# A helical minibinder against a Paracoccus FCD domain protein

The surface we are looking at belongs to an FCD domain protein from Paracoccus. It combines helices and loops, with aromatic side chains and prolines set among charged groups, and our 63-residue minibinder covered it with two helices. Every structure and every effect on binding here came from computation, not from experiment.

Target sequence: MSPDPSRSTDPTALLDQFEALGEISALCATLAARRAPLAEMQALEDLVNRIEEADPHAFRQASLDLHDRICRLTKNAELGGLAAGLRTRLAPLWPVWPVGDDRRQRAMHEYRALAEAICDRDEDQAAIVMRGHLRALSREVLFTAGVCPTDLV

Starting binder: SLEELREELEIHQNNYAKIEAKRNAAVAAGLPEDSDAIVDYEEGMSFLEGDMAVLRRMIAEAQ

Each design added replacements to the incumbent, the best binder up to that point.

## Helix 2 and the target's arginines

We began with Asp40Trp+Tyr41Leu+Asp51Gly, and predicted affinity fell far below the incumbent's. Binder Asp40 and Asp51 had formed salt bridges with target Arg139 and Arg103, while binder Tyr41 hydrogen-bonded to target Asp151. None of the new side chains could supply those interactions, which may be why no reliable pose emerged.

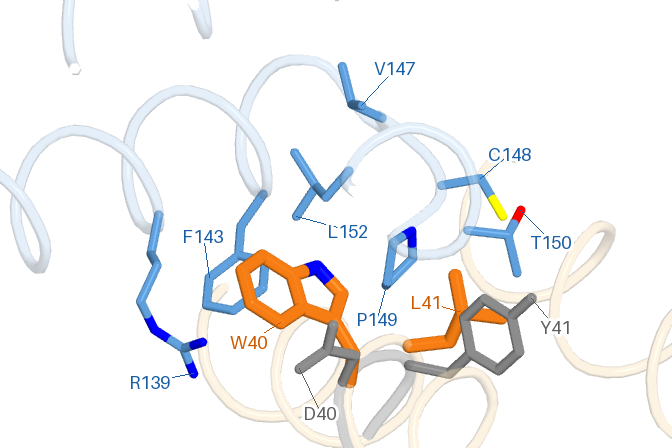
Asp40Trp and Tyr41Leu near target Arg139, Cys148 and Thr150, with old side chains gray, new ones orange and target residues blue. Dashes in these pictures mark polar contacts in a single prediction; the discussion ignores those that don't recur across predictions.

In terms of predicted binding, Lys18Tyr+Ile19Tyr+Phe47Trp was a large step backward. Binder Lys18 had made no lasting contact, Ile19 had rested on target Gly146 and Cys148, and Phe47 had sat among target Trp97, Arg103, Glu140 and Phe143. Crowding by the larger rings was plausible, but the complex was too uncertain to tell.

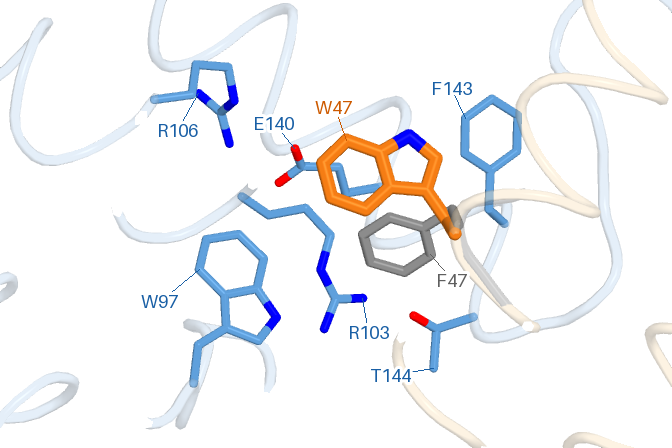
Phe47Trp laid onto the earlier pose, with target Trp97, Arg103 and Phe143.

The Lys18Gln+Phe47Leu variant was expected to lose much of its affinity. Leucine kept binder position 47 hydrophobic but removed the ring that had lain against target Arg103 and Phe143, while glutamine removed a charge from helix 1. Without a dependable pose, neither could be singled out.

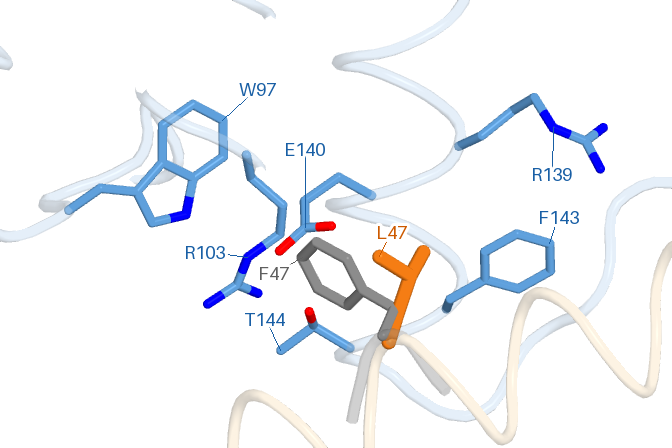
Phe47Leu among target Trp97, Arg103, Glu140 and Phe143.

With Asp51Gln, predicted affinity improved over the incumbent, and this design took its place. The salt bridge to target Arg103 became a hydrogen bond, and binder Phe47 lost contact with target Trp97. So a charge was not required here; perhaps the longer, neutral amide simply fitted better.

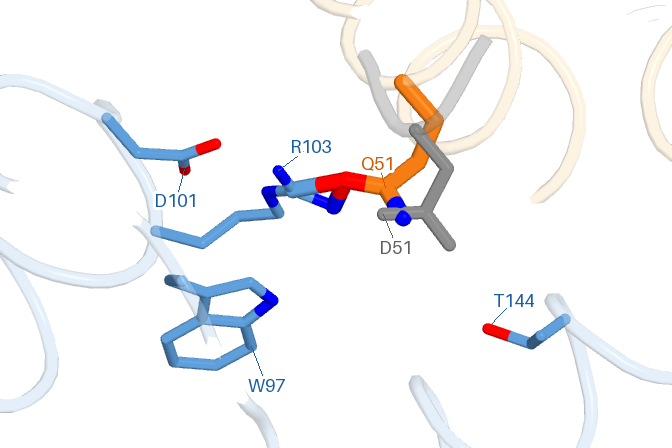
Asp51Gln with target Trp97, Asp101 and Arg103.

For modelled binding, Phe47Ser+Gly50Ala was an improvement, and both replacements were carried forward. Binder Ser47 stayed against target Arg103 and Phe143 and added a hydrogen bond to target Glu140, something phenylalanine's ring could not offer. Binder Ala50 reached target Pro98, which glycine had not. Their neighbours engaged too: binder Ser46, Leu48 and Gln51 met target Arg103, Phe143 and Pro95, respectively. The helix may have settled closer, though the credit belonged to the pair.

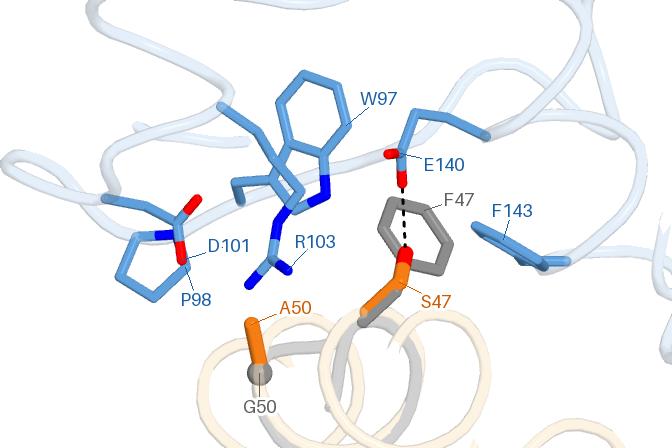
Phe47Ser and Gly50Ala with target Pro98, Arg103 and Glu140, the old binder laid onto the new pose.

The His12Arg+Asp40Glu variant was predicted to bind far more weakly. Binder His12 had only grazed target Thr144, while Asp40 had held target Arg139 and the backbone of Thr150. Glutamate preserved the charge, and with no trustworthy pose the contacts left the loss unexplained.

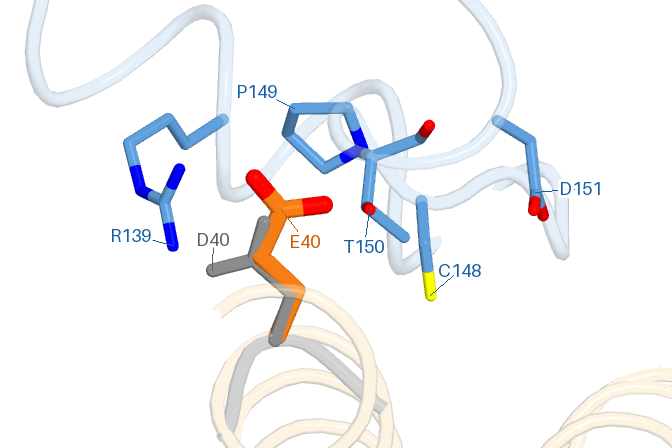
Asp40Glu laid onto the earlier pose, with target Arg139 and Thr150.

With Glu43Ile, computed affinity diminished. Isoleucine still touched target Phe143 but gave up the salt bridge to target Arg139. Despite new contacts elsewhere, binder Ala37 and Asp40 lost interactions with target Thr150. Isoleucine branches close to the backbone and may have sat awkwardly in this helix.

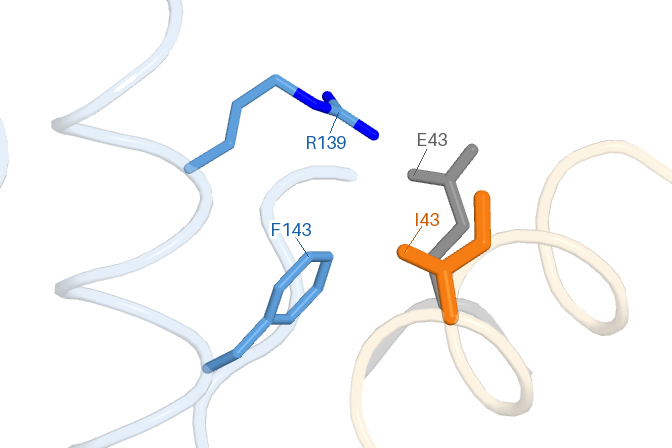
Glu43Ile beside target Arg139 and Phe143.

## Helix 1 and the target's backbone

In predicted binding, Glu8Asp+His12Arg+Asn15Gly was an improvement, and it became the incumbent. Where glutamate had merely brushed target Arg60, binder Asp8 formed a salt bridge, plus a hydrogen bond to target His57. Binder Arg12 hydrogen-bonded to the backbone of target Pro92 and Trp94 and lay against Val96 and Thr144, despite the like charge of target Arg60 nearby.

Binder Gly15 surrendered asparagine's hydrogen bond to the backbone of target Thr144, but may have let the helix approach: binder Leu5, Lys18 and Ile19 all gained contacts, although Asp40 and Tyr41 lost some. The three replacements could not be separated. Notice, though, that Arg12 had also appeared in a design that fared badly, so its company mattered.

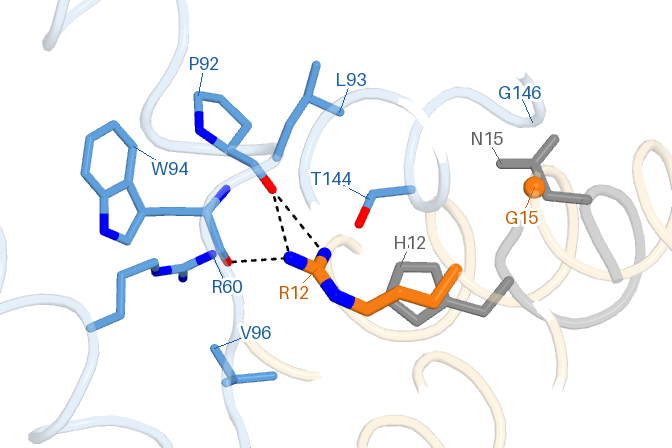
His12Arg and Asn15Gly with target Arg60, Pro92, Trp94 and Thr144.

## Around target Phe143 and Cys148

The Tyr41Leu variant was expected to lose affinity. Leucine kept the contact with target Cys148 but had no hydroxyl to bond with target Asp151, and binder Ile19, Lys22 and Asp40 each lost a contact. That suggested tyrosine's reach and polar tip helped hold this end of the interface together.

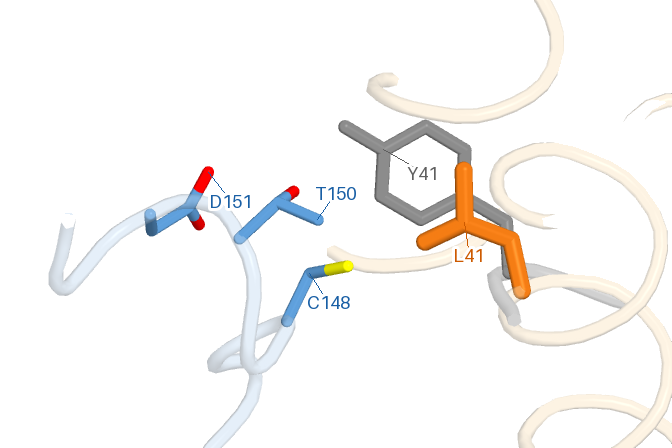
Tyr41Leu with target Cys148, Thr150 and Asp151.

With Ile19Trp+Gly44Leu+Val54Phe, predicted affinity dropped sharply. Binder Trp19 added target Val147 and a backbone hydrogen bond to target Phe143, Leu44 pressed on that same phenylalanine, and Phe54 traded target Pro98 for Asp55 and His57. Meanwhile, binder Lys22 lost interactions and Asp40 lost its bridge to target Arg139. The added bulk apparently made local contacts at the expense of the wider fit.

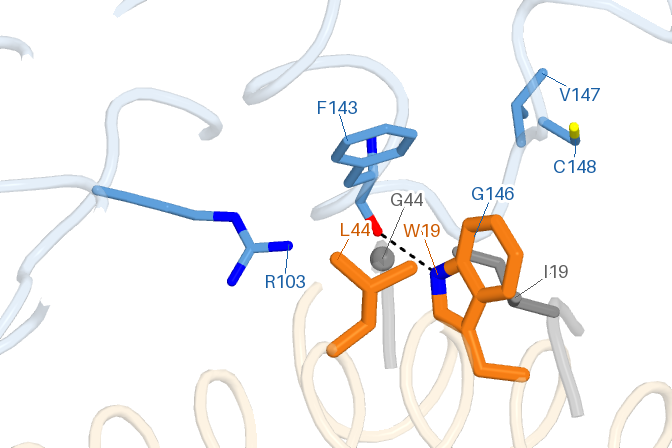
Ile19Trp and Gly44Leu near target Phe143, Val147 and Cys148.

For computed binding, Arg12Ile+Tyr41Leu+Glu43Arg was a major setback, with no convincing pose. It removed the side chains that bonded to the target's Pro92 and Trp94 backbone and to its Asp151, and put a positive charge where an acid had paired with target Arg139. Any of these could have contributed.

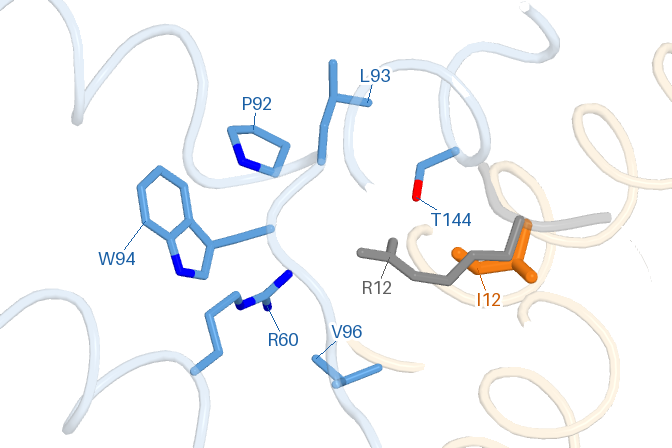
Arg12Ile laid onto the earlier pose, with target Pro92, Trp94 and Val96.

The Glu7Met+Gly44Ala variant was predicted to keep about the same affinity, and the incumbent stayed. Methionine gave up the salt bridge to target Arg7, alanine turned a glancing touch on target Phe143 into packing, and binder Ile19 lost target Cys148. These changes were either minor or offset one another.

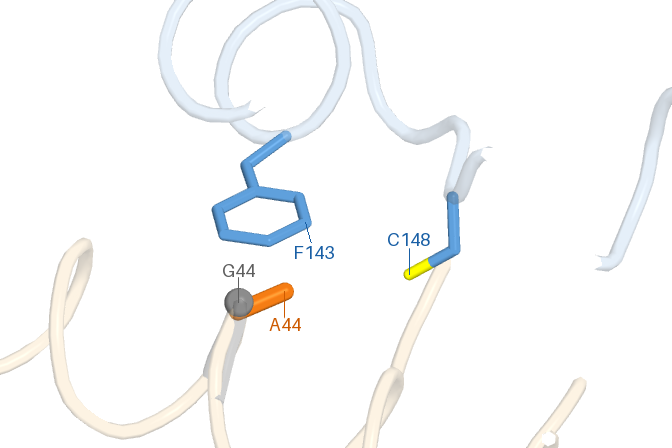
Gly44Ala beside target Phe143 and Cys148.

With Glu43Leu, modelled affinity was roughly retained, and the replacement was not adopted. Like isoleucine, leucine kept target Phe143 and lost the bridge to target Arg139, so that bridge was dispensable here. Removing the acid also removed a like charge near target Glu140. Leucine's better suitability for a helix might explain the contrast with isoleucine, although the incumbent had changed in between.

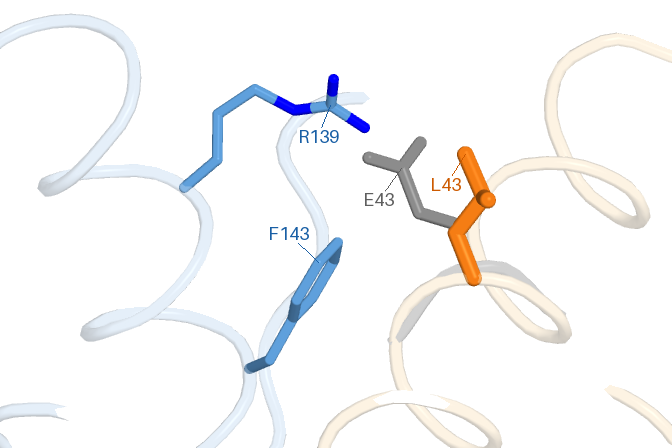
Glu43Leu beside target Arg139 and Phe143.

In terms of predicted binding, Glu43Arg+Leu48Lys was a long step backward. The binder adopted a different pose, where neither new side chain held a steady contact. Repulsion from target Arg139, and a charge in place of the leucine lying on target Phe143 and Thr144, were both plausible causes.

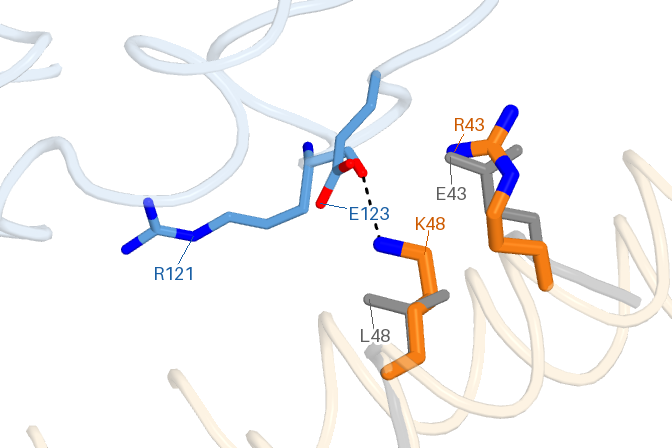
Leu48Lys and Glu43Arg with target Arg121 and Glu123, the old binder laid onto the new pose.

## Along both helices

The Gly15Gln variant was expected to lose a great deal of affinity. Glycine had skimmed target residues 143 to 146; glutamine leaned on Ala145 and Gly146. Helix 2 gained some contacts, but binder Leu5, Ile19 and Ser47 lost interactions with target His57, Phe143 and Trp97, respectively. This single replacement suggested that a side chain here disturbed the seating of helix 1.

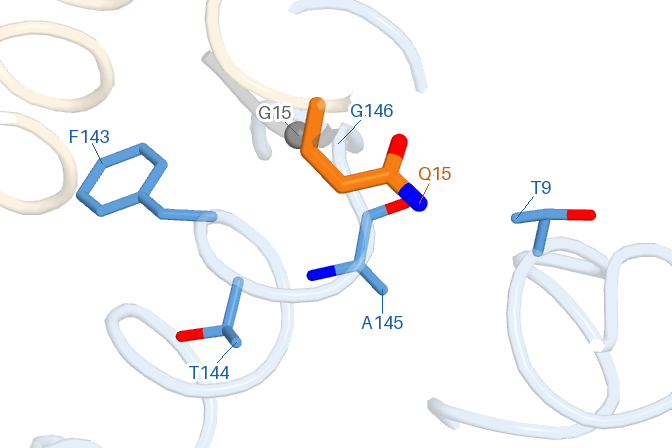
Gly15Gln against target Phe143, Thr144, Ala145 and Gly146.

With Asp40Glu alone, predicted affinity was about unchanged, so aspartate stayed. Glutamate kept the bridge to target Arg139, hydrogen-bonded to Thr150 and reached Phe143, Cys148 and Pro149. The extra contacts brought no evident benefit, but neither did the earlier collapse with His12Arg recur on this incumbent.

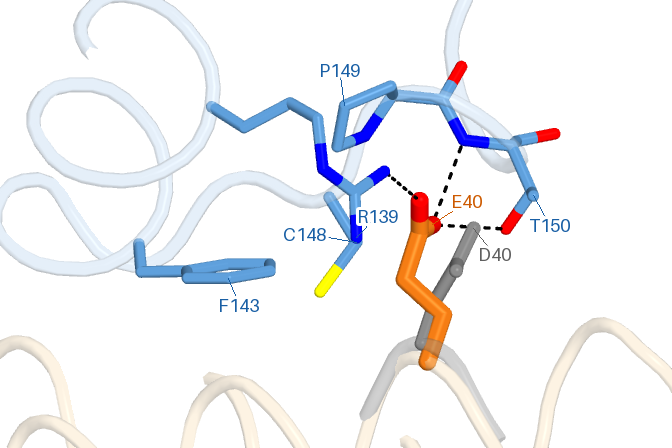
Asp40Glu with target Arg139, Phe143, Pro149 and Thr150.

For computed binding, Leu5Phe was neither a clear gain nor a loss, and leucine remained. Both side chains rested on target His57, and the ring found no further partner, so either hydrophobic shape seemed adequate.

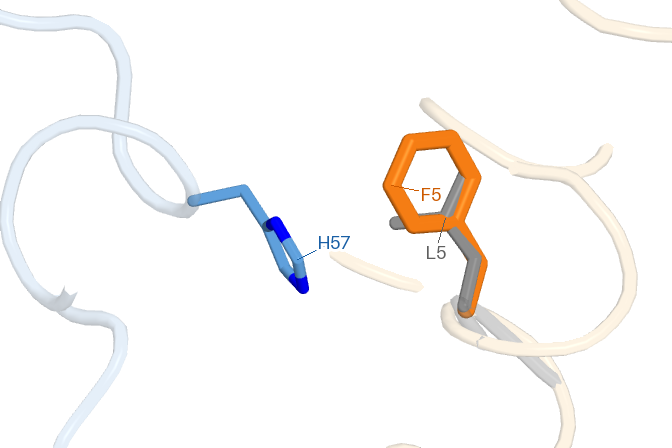
Leu5Phe beside target His57.

The Ile11Val+Gly15Tyr variant was predicted to lose affinity. Valine gave up isoleucine's faint contacts with target Pro92, Leu93 and Thr144, while tyrosine lay on target Ala145 and Gly146. Binder Asp40 and Tyr41 gained contacts, but Leu5, Asp8 and Arg12 lost interactions with target His57, Arg60 and Pro92. Helix 1 again appeared displaced, though the penalty was smaller than with glutamine, so size alone did not explain it.

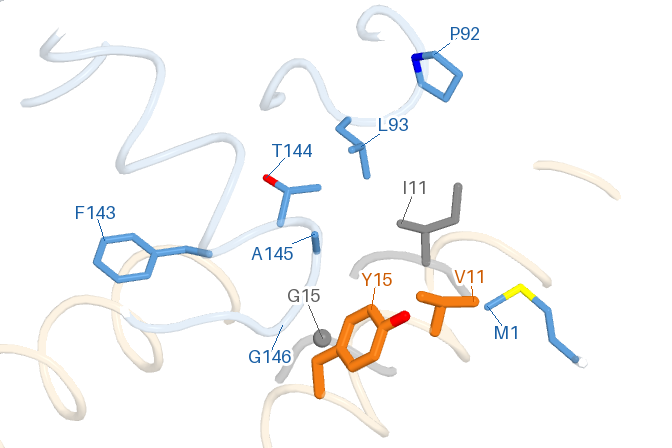
Gly15Tyr and Ile11Val near target Pro92, Leu93, Ala145 and Gly146.

With Glu4Ala+Leu48Tyr+Ala50Leu, predicted affinity diminished greatly, and no credible pose was found. Alanine removed an acid that had paired with target Arg60. The other two replacements enlarged side chains already resting on target Phe143, Thr144 and Pro98, so crowding may have compounded the lost charge.

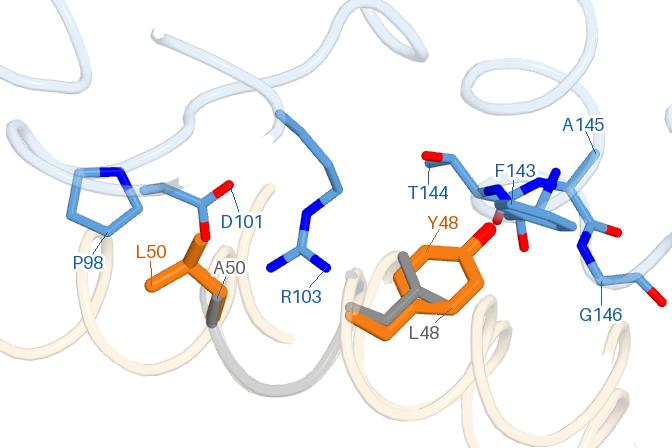
Leu48Tyr and Ala50Leu laid onto the earlier pose, with target Pro98, Phe143 and Thr144.

## The whole interface

The best design overall carried Glu8Asp+His12Arg+Asn15Gly+Phe47Ser+Gly50Ala+Asp51Gln. It was predicted to bind far better than the starting binder, with a confidently modelled interface.

Best binder: SLEELREDLEIRQNGYAKIEAKRNAAVAAGLPEDSDAIVDYEEGMSSLEAQMAVLRRMIAEAQ

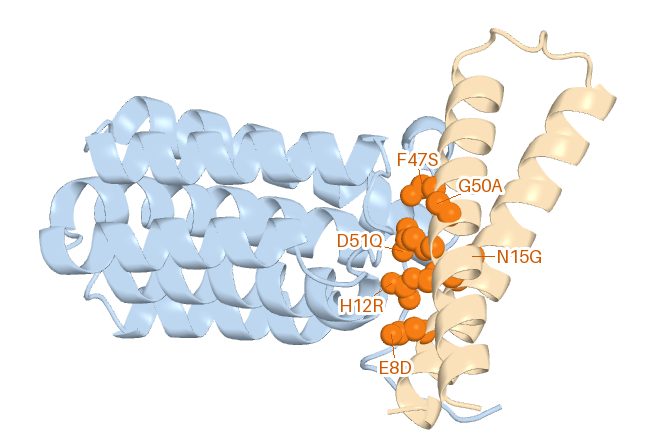
The whole complex, with the target pale blue, the binder pale orange and side chains that differ from the start as orange spheres.

So what did this target want? On binder helix 1, the predictions favored acids at 4 and 8 facing target Arg60, arginine at 12 reaching the backbone of target Pro92 and Trp94, and glycine at 15 beside target residues 143 to 146. Binder Ile19 and Lys22 extended the interface to target Cys148 and Asp151.

On helix 2, they favored an acid at 40 for target Arg139, tyrosine at 41 for target Asp151, and leucine at 48 on target Phe143. Small residues suited the middle: serine at 47 bonding to target Trp97 and Glu140, and alanine at 50 against target Pro98. Glutamine at 51 ended up along target Pro95 to Trp97. The cases for binder positions 15, 41 and 51 were the firmest, because each had been varied alone.

The predictions argued against glutamine or tyrosine at binder position 15 and isoleucine at 43. Less certainly, since these came in combinations, they disfavored arginine at 43, lysine at 48 and added bulk at 19, 47, 48 or 50. Throughout, they favored side chains that let both helices sit well together over those that merely added contacts of their own.